# Editing a minibinder against an Aquificota cupin

The target is a cupin from Aquificota.

Target sequence: MAQVVSTQEREFSPLSPTKKVLLNQEGLRSILFCLKEGQRIPLHTSPYRVITLVLSGRGMFFLGSEENSVELKEGDYVFYERQEPHGFYALEDMVVLAFVF

Starting binder sequence: MLEELVEIVRRARRRGGFTPEERARVAEYLGEKEEELIEEVRRLAEERGPEARELYENFKESPKGIPPADRARIMVRYVEEIREAPR

Predicted starting complex, target first:
């Protein structure tokens, strides 16, 4: 069944990135992250594939390690394979939509 | 020296960007004095309270080796949050 999901409710915290699960279905989650500039999601792995899409702002996205990163901005996304280390940090206030599948 | 950096960033923020002269000044500050600036931030947080100390720890983990203008903006954001944190 189709579900309509909005990414417009964006809440930031001065202490840490915020994380909001927008869709949680068998085999698919979507998660909205809001980061103040300088905040980060640490490098980590998971058993899932992940797409991270920048909805607003810009940041550095880790590609397997913190030393190998790329700047993404609004409209850019990156795909991570299962077990591929990933994470990101905000260079300015940034909103990221992740699909985990 | 922290206050000069804070003021440069605030002026740039009000204007909508750094001038070339401000970018150069920020790069010089961070290239020569970053450790001293970080220590000043630590002292601010220590005197403020538990939330400020957490903000300082987050700042310590913030990105390094990024363009000086971005680094300066991030540092000043943490200074501002630390100064406003609950005691």
């Amino acid at each position: 069944m189709a579900q309509v999901v909005s990414t417009q409710e964006r809440e930031f915290s001065p202490l840490s990135p915020t994380k909001k699960v927008l869709l949680n279905q068998e085999g698919l989650r979507s998660i909205l992250f809001c980061l103040k500039e300088g905040q980060r999601i640490p490098l980590h792995t998971s058993p899932y594939r992940v797409i991270t899409l920048v909805l607003s702002g810009r940041g550095m996205f880790f590609l397997g390690s913190e030393e190998n990163s790329v700047e993404l901005k609004e409209g850019d996304y990156v795909f991570y394979e299962r077990q591929e280390p990933h994470g990101f940090y905000a260079l300015e206030d940034m909103v990221v939509l992740a699909f985990v599948f | 020296m922290l206050e000069e950096l804070v003021e440069i960033v605030r002026r740039a923020r009000r204007r909508g960007g750094f001038t070339p002269e401000e970018r150069a000044r920020v790069a010089e500050y961070l290239g020569e004095k970053e450790e001293e600036l970080i220590e000043e931030v630590r002292r601010l947080a220590e005197e403020r309270g538990p939330e400020a100390r957490e903000l300082y720890e987050n700042f310590k983990e913030s990105p390094k080796g990024i363009p000086p203008a971005d680094r300066a903006r991030i540092m000043v954001r943490y200074v501002e949050e630390i100064r406003e944190a609950p005691r």

Every structure and binding effect here is computed rather than measured, so any of them may be mistaken.

## The binder's helices

What happens if the binder takes I to R at position 74 and R to M at position 77, both in helix 4? The starting design has no reliable placement on the target, so the old contacts are unknown. The pair is predicted to impair binding. The variant cannot be placed either, leaving no structural explanation, and the start remains the parent sequence.

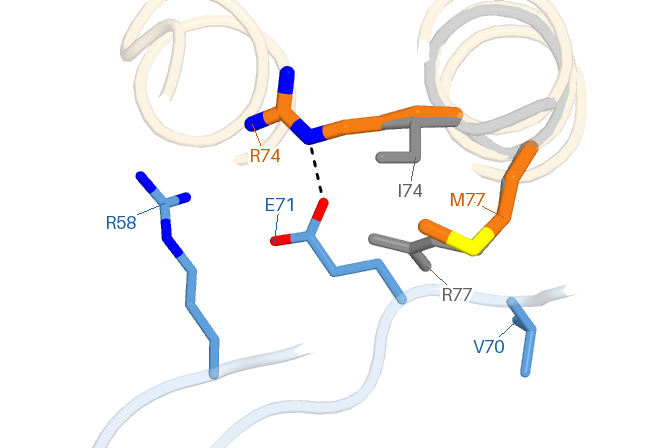
I to R at position 74 and R to M at position 77 near target R58, V70 and E71, with old side chains gray, new ones orange and target residues blue. Dashes in these pictures mark polar contacts in a single prediction; the text follows the consensus of the predictions, so the two can differ.

How about L to F at position 55 in helix 3 and R to Y at position 73 in helix 4, again with unknown contacts? These aromatic replacements are predicted to impair binding and are dropped. The docking stays too uncertain to say why.

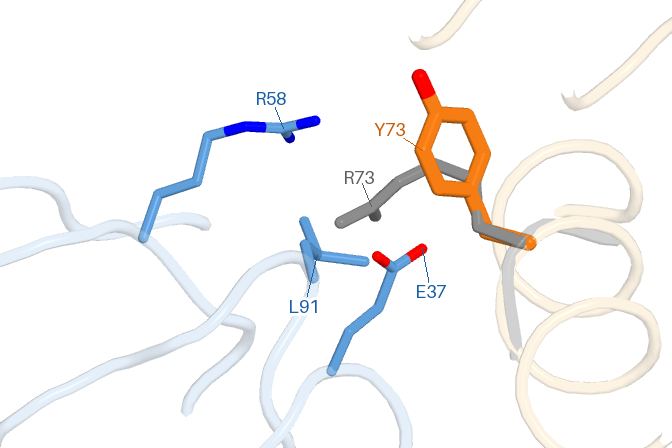
R to Y at position 73, with target E37, R58 and L91.

What of R to E at position 14 and E to Y at position 28, in helices 1 and 2, where no partners are known? Together they are predicted to improve binding, and both enter the parent sequence. The binder now docks in a definite way, yet neither new residue consistently touches the target, so direct contacts do not explain the gain.

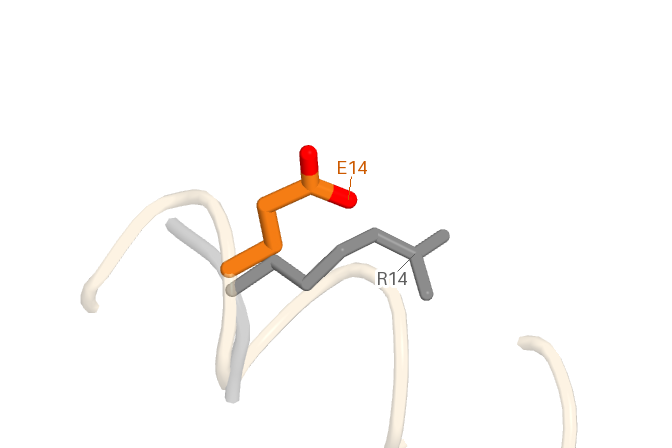
R to E at binder position 14.

## The loop and its flanking helices

What follows from P to L at position 63 and R to E at position 77? In the binder's loop, P63 rests on target G38 and Y89, while binder R77 lies against target K36 and E37, hydrogen-bonding to the E37 backbone. Predicted binding is greatly impaired, and the edits are discarded. No dependable pose remains. A glutamate might repel target E37, and losing proline might loosen the loop, but this round cannot separate the two.

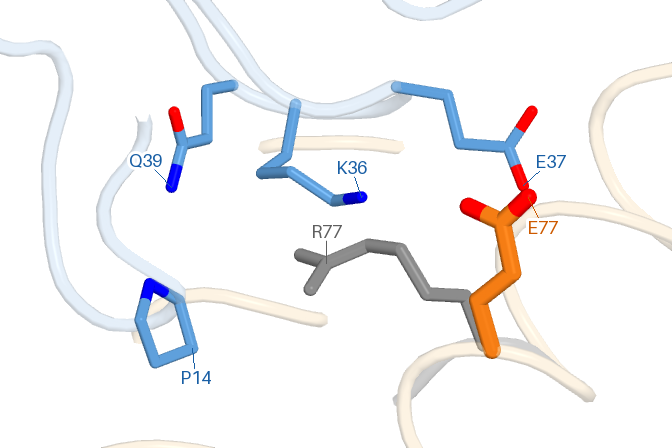
R to E at position 77, with target P14, K36, E37 and Q39.

What does F to L at position 59 do, given that this helix 3 residue has no lasting target contact? It is predicted to improve binding greatly and is kept. The leucine has no steady partner either, but the interface shifts. Binder P63 trades target G38 for F62, binder I74 reaches target Y89, and the backbone of binder E61 hydrogen-bonds to target R40. Binder R77 loses target K36 and its bond to the E37 backbone. Perhaps the smaller side chain lets the helices settle differently.

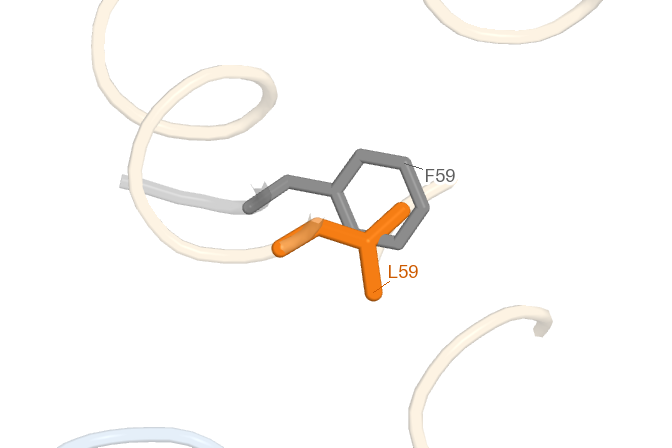
F to L at binder position 59.

Where do E to A at position 46 and I to E at position 66 lead? Binder E46, in helix 2, has no regular partner, while loop residue I66 leans on target Y89. The prediction is severely impaired binding, so neither stays. The binder's placement becomes uncertain, plausibly because a charged group is costly to bury against an aromatic ring, though the alanine may contribute.

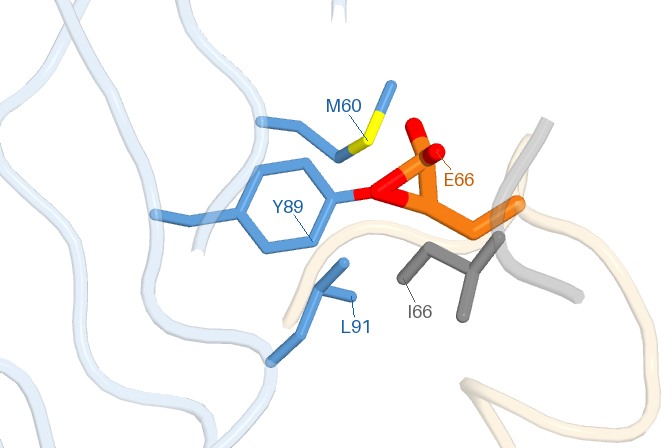
I to E at position 66, with target M60, Y89 and L91.

And if L to F at position 55 comes with R to Y at position 77? Binder L55 touches target L15, and binder R77 forms a salt bridge with target E37 while sitting near the similarly charged K36. This pair is predicted to impair binding sharply and is set aside. No clear pose emerges. Tyrosine cannot keep the salt bridge, and phenylalanine may crowd its site, so either could be responsible.

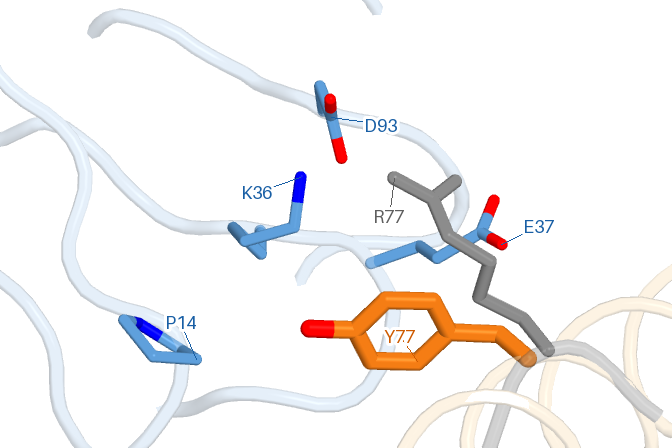
R to Y at position 77, with target P14, K36, E37 and D93.

How does the loop respond to P to D at position 63 and I to E at position 66? Both old residues lie on target Y89, and the proline also meets target F62. Modelled binding is heavily impaired, and the parent sequence stands. New contacts cannot be assigned, but carboxylates probably suit this aromatic patch poorly, since they must shed water to cover it.

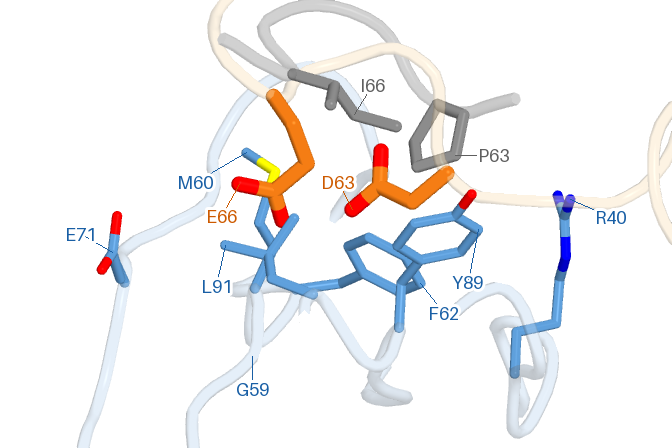
P to D at position 63 and I to E at position 66, with target residues including M60, F62 and Y89.

What would you expect from A to G at position 52, a helix 3 site without a stable target contact? The edit is predicted to impair binding greatly and is not kept. The glycine also has no partner. Binder E81 gains target P14, but binder P63, I74 and Y78 stop packing against target F62, Y89 and G38, respectively. Glycine's flexibility may unsettle the helix in this particular sequence.

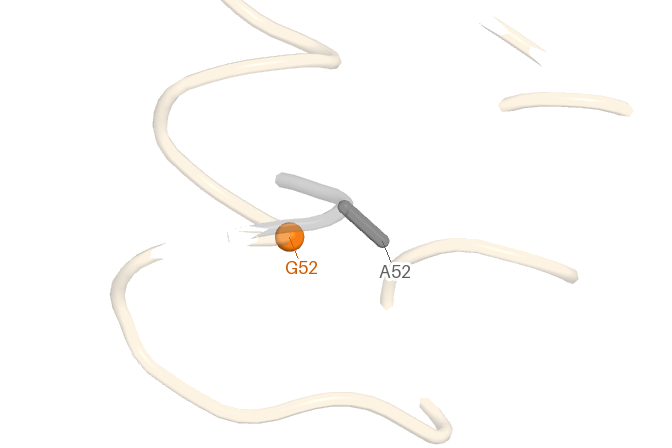
A to G at binder position 52.

What about S to Q at position 62 and D to W at position 70? Loop residue S62 grazes target R40 and Y89, while D70, in binder helix 4, makes a salt bridge with target R58 and touches L91. Binding is predicted to be strongly impaired, and both edits are dropped. The glutamine packs and hydrogen-bonds with target Y89, the tryptophan covers target R58 and L91, and binder I66 reaches target M60. However, the salt bridge to target R58 disappears, as does that between binder R77 and target E37. The added packing may not repay the lost charge pairing.

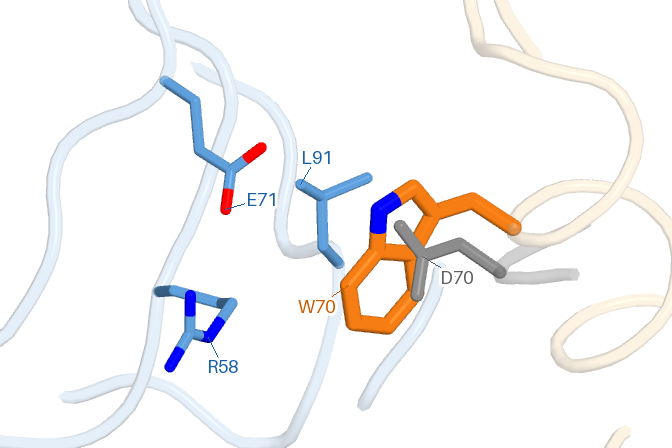
D to W at position 70, with target R58, E71 and L91.

What if V to A at position 26, in helix 2, accompanies A to G at position 52? Neither old residue steadily touches the target. The combination is predicted to improve binding, and both edits join the parent sequence. The new residues also lack partners, but binder S62 hydrogen-bonds to target Y89, binder R73 forms a salt bridge with target E37, and binder R77 regains target K36. Since the glycine alone fared badly in the same parent sequence, the alanine makes the difference here, possibly by repacking the helices.

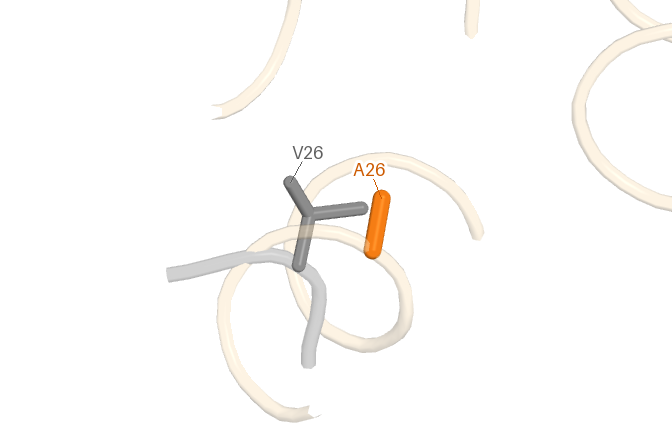
V to A at binder position 26.

How do P to S at position 63 and I to S at position 74 fare? The proline sits against target F62 and Y89, and the isoleucine against target E37, G38 and Y89. A large impairment of binding is predicted, so neither is retained. The variant has no trustworthy pose. Small, polar serines probably cannot replace the nonpolar cover around target Y89, though their separate effects are unknown.

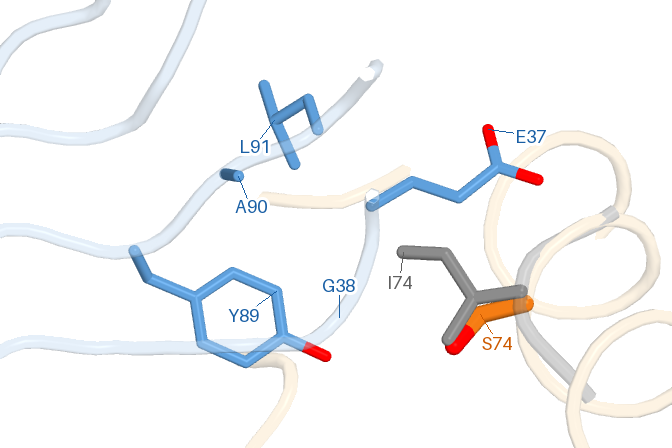
I to S at position 74, with target E37, G38, Y89, A90 and L91.

What comes of E to D at position 61 and R to K at position 71, both preserving charge? Binder E61, in helix 3, bonds through its backbone to target R40, whereas binder R71, in helix 4, has no persistent partner. The edits are predicted to improve binding and are carried forward. The aspartate keeps that bond, and the lysine remains unengaged. The backbone of binder N58 now bonds to target R40 too, while binder E54 leaves target L15 and binder S62 loses its hold on target Y89. A better backbone fit around target R40 may explain the gain, but neither edit can be credited alone.

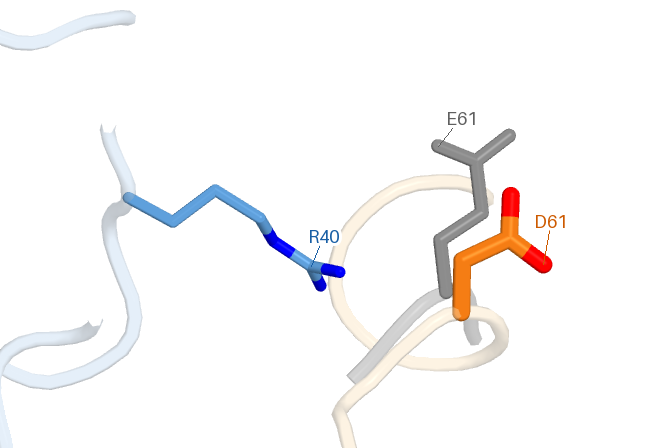
E to D at position 61, with target R40.

## Helix 4 opposite target K36, E37 and G38

What is the effect of I to V at position 66 with R to A at position 77? The isoleucine contacts target Y89, and the arginine lies along target K36 and E37, bonding to the latter's backbone. This round is predicted to impair binding severely, leaving the parent sequence unchanged. The docking becomes uncertain. Both side chains shrink, and alanine cannot supply the arginine's hydrogen bond, so lost reach is a likely cause.

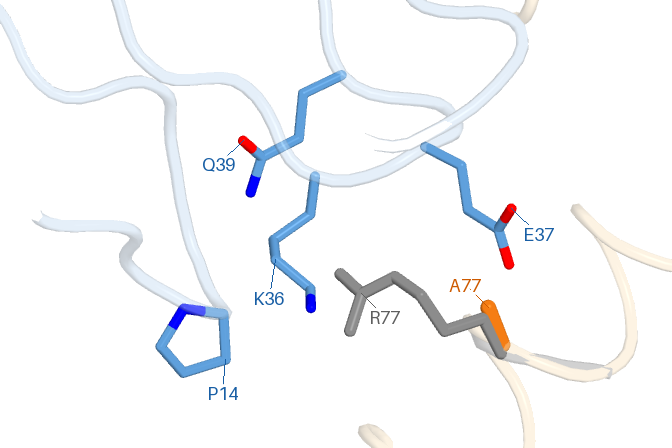
R to A at position 77, with target P14, K36, E37 and Q39.

How about S to V at position 62 and E to W at position 81? The serine only brushes target R40 and Y89, and the glutamate, in helix 4, rests on target P14. Predicted binding is impaired, and the pair is left behind. The valine makes similarly faint contact, while the tryptophan lies on target K36. Binder E54 and N58 gain contact with target L15, and binder P63 with target R40. But binder I74 loses target E37, and binder R77 loses target K36 and the E37 backbone bond. The bulky ring may displace the arginine.

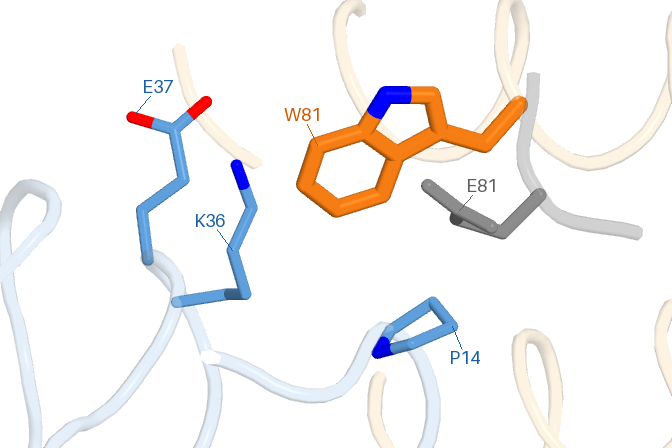
E to W at position 81, with target P14, K36 and E37.

What does R to K at position 77 do alone, where arginine touches target K36 and E37 and bonds to the E37 backbone? It is predicted to impair binding, so arginine stays. Lysine preserves the packing and bond at target E37 but misses K36. Binder E81 also loses target P14, although binder I66 gains target M60. Positive charge alone seems insufficient, and arginine's broad, flat tip may fit this surface better.

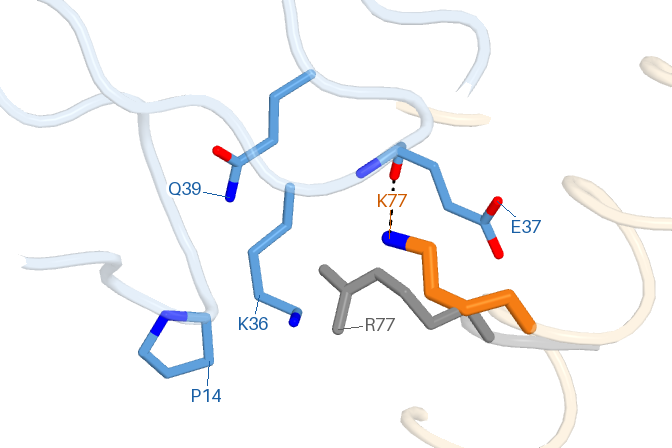
R to K at position 77, with target P14, K36, E37 and Q39.

What happens with I to A at position 74, where isoleucine nestles against target E37, G38 and Y89? The edit is predicted to impair binding and is not adopted. Alanine hardly reaches those residues. Binder N58, P63 and I66 gain contacts with target L15, R40 and M60, respectively, but these apparently cannot make up for the missing hydrophobic bulk.

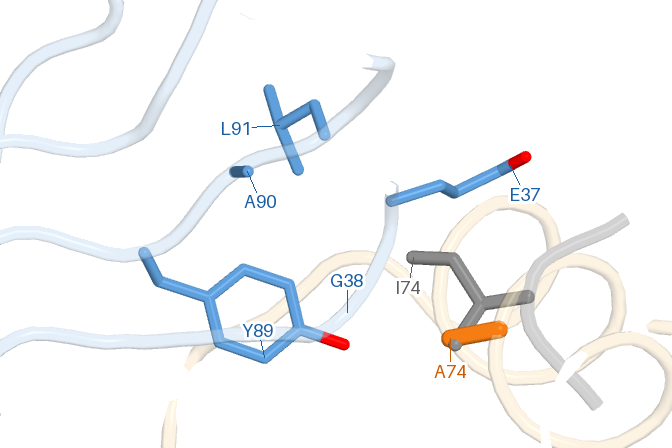
I to A at position 74, with target E37, G38, Y89, A90 and L91.

## The whole interface

The best design carries R to E at position 14, V to A at position 26, E to Y at position 28, A to G at position 52, F to L at position 59, E to D at position 61 and R to K at position 71. Together these are predicted to improve binding greatly over the start, with a confidently modelled interface.

Final sequence: MLEELVEIVRRARERGGFTPEERARAAYYLGEKEEELIEEVRRLAEERGPEGRELYENLKDSPKGIPPADKARIMVRYVEEIREAPR

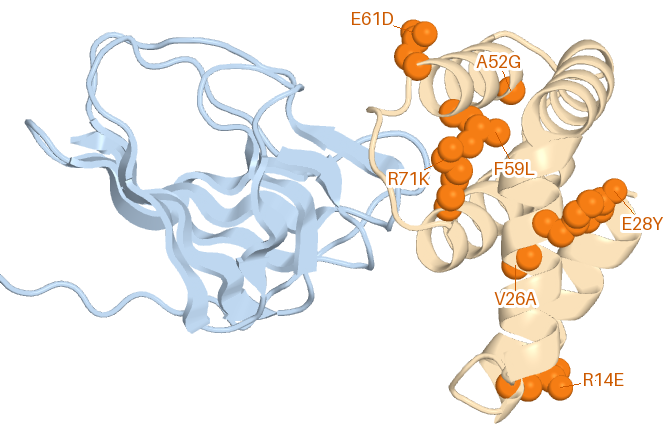
The final complex, with the target pale blue, the binder pale orange and side chains that differ from the start as orange spheres.

So what does this target want? The predictions favor nonpolar side chains around target Y89, supplied by binder P63, I66 and I74, with the proline also covering target F62. Beside this patch they favor complementary charges, pairing binder D70 with target R58 and binder R73 with target E37. At position 77 they prefer arginine, which spans target K36 and E37. Single edits support I74 and R77 directly, while the other preferences rest on paired edits and modelled contacts.

Around these, the backbones of binder N58 and D61 hold target R40, binder Y78 bonds to the backbone of target G38, binder E51 and L55 meet target L15, and binder E81 touches target P14.

The predictions argue against acidic residues at positions 63 and 66, small ones at 74, replacing arginine at 77, and trading salt bridges for aromatic bulk. None of the retained side chains steadily touches the target. What the predictions favor is keeping the contact residues and adjusting the helices that support them, judging each edit together with its companions.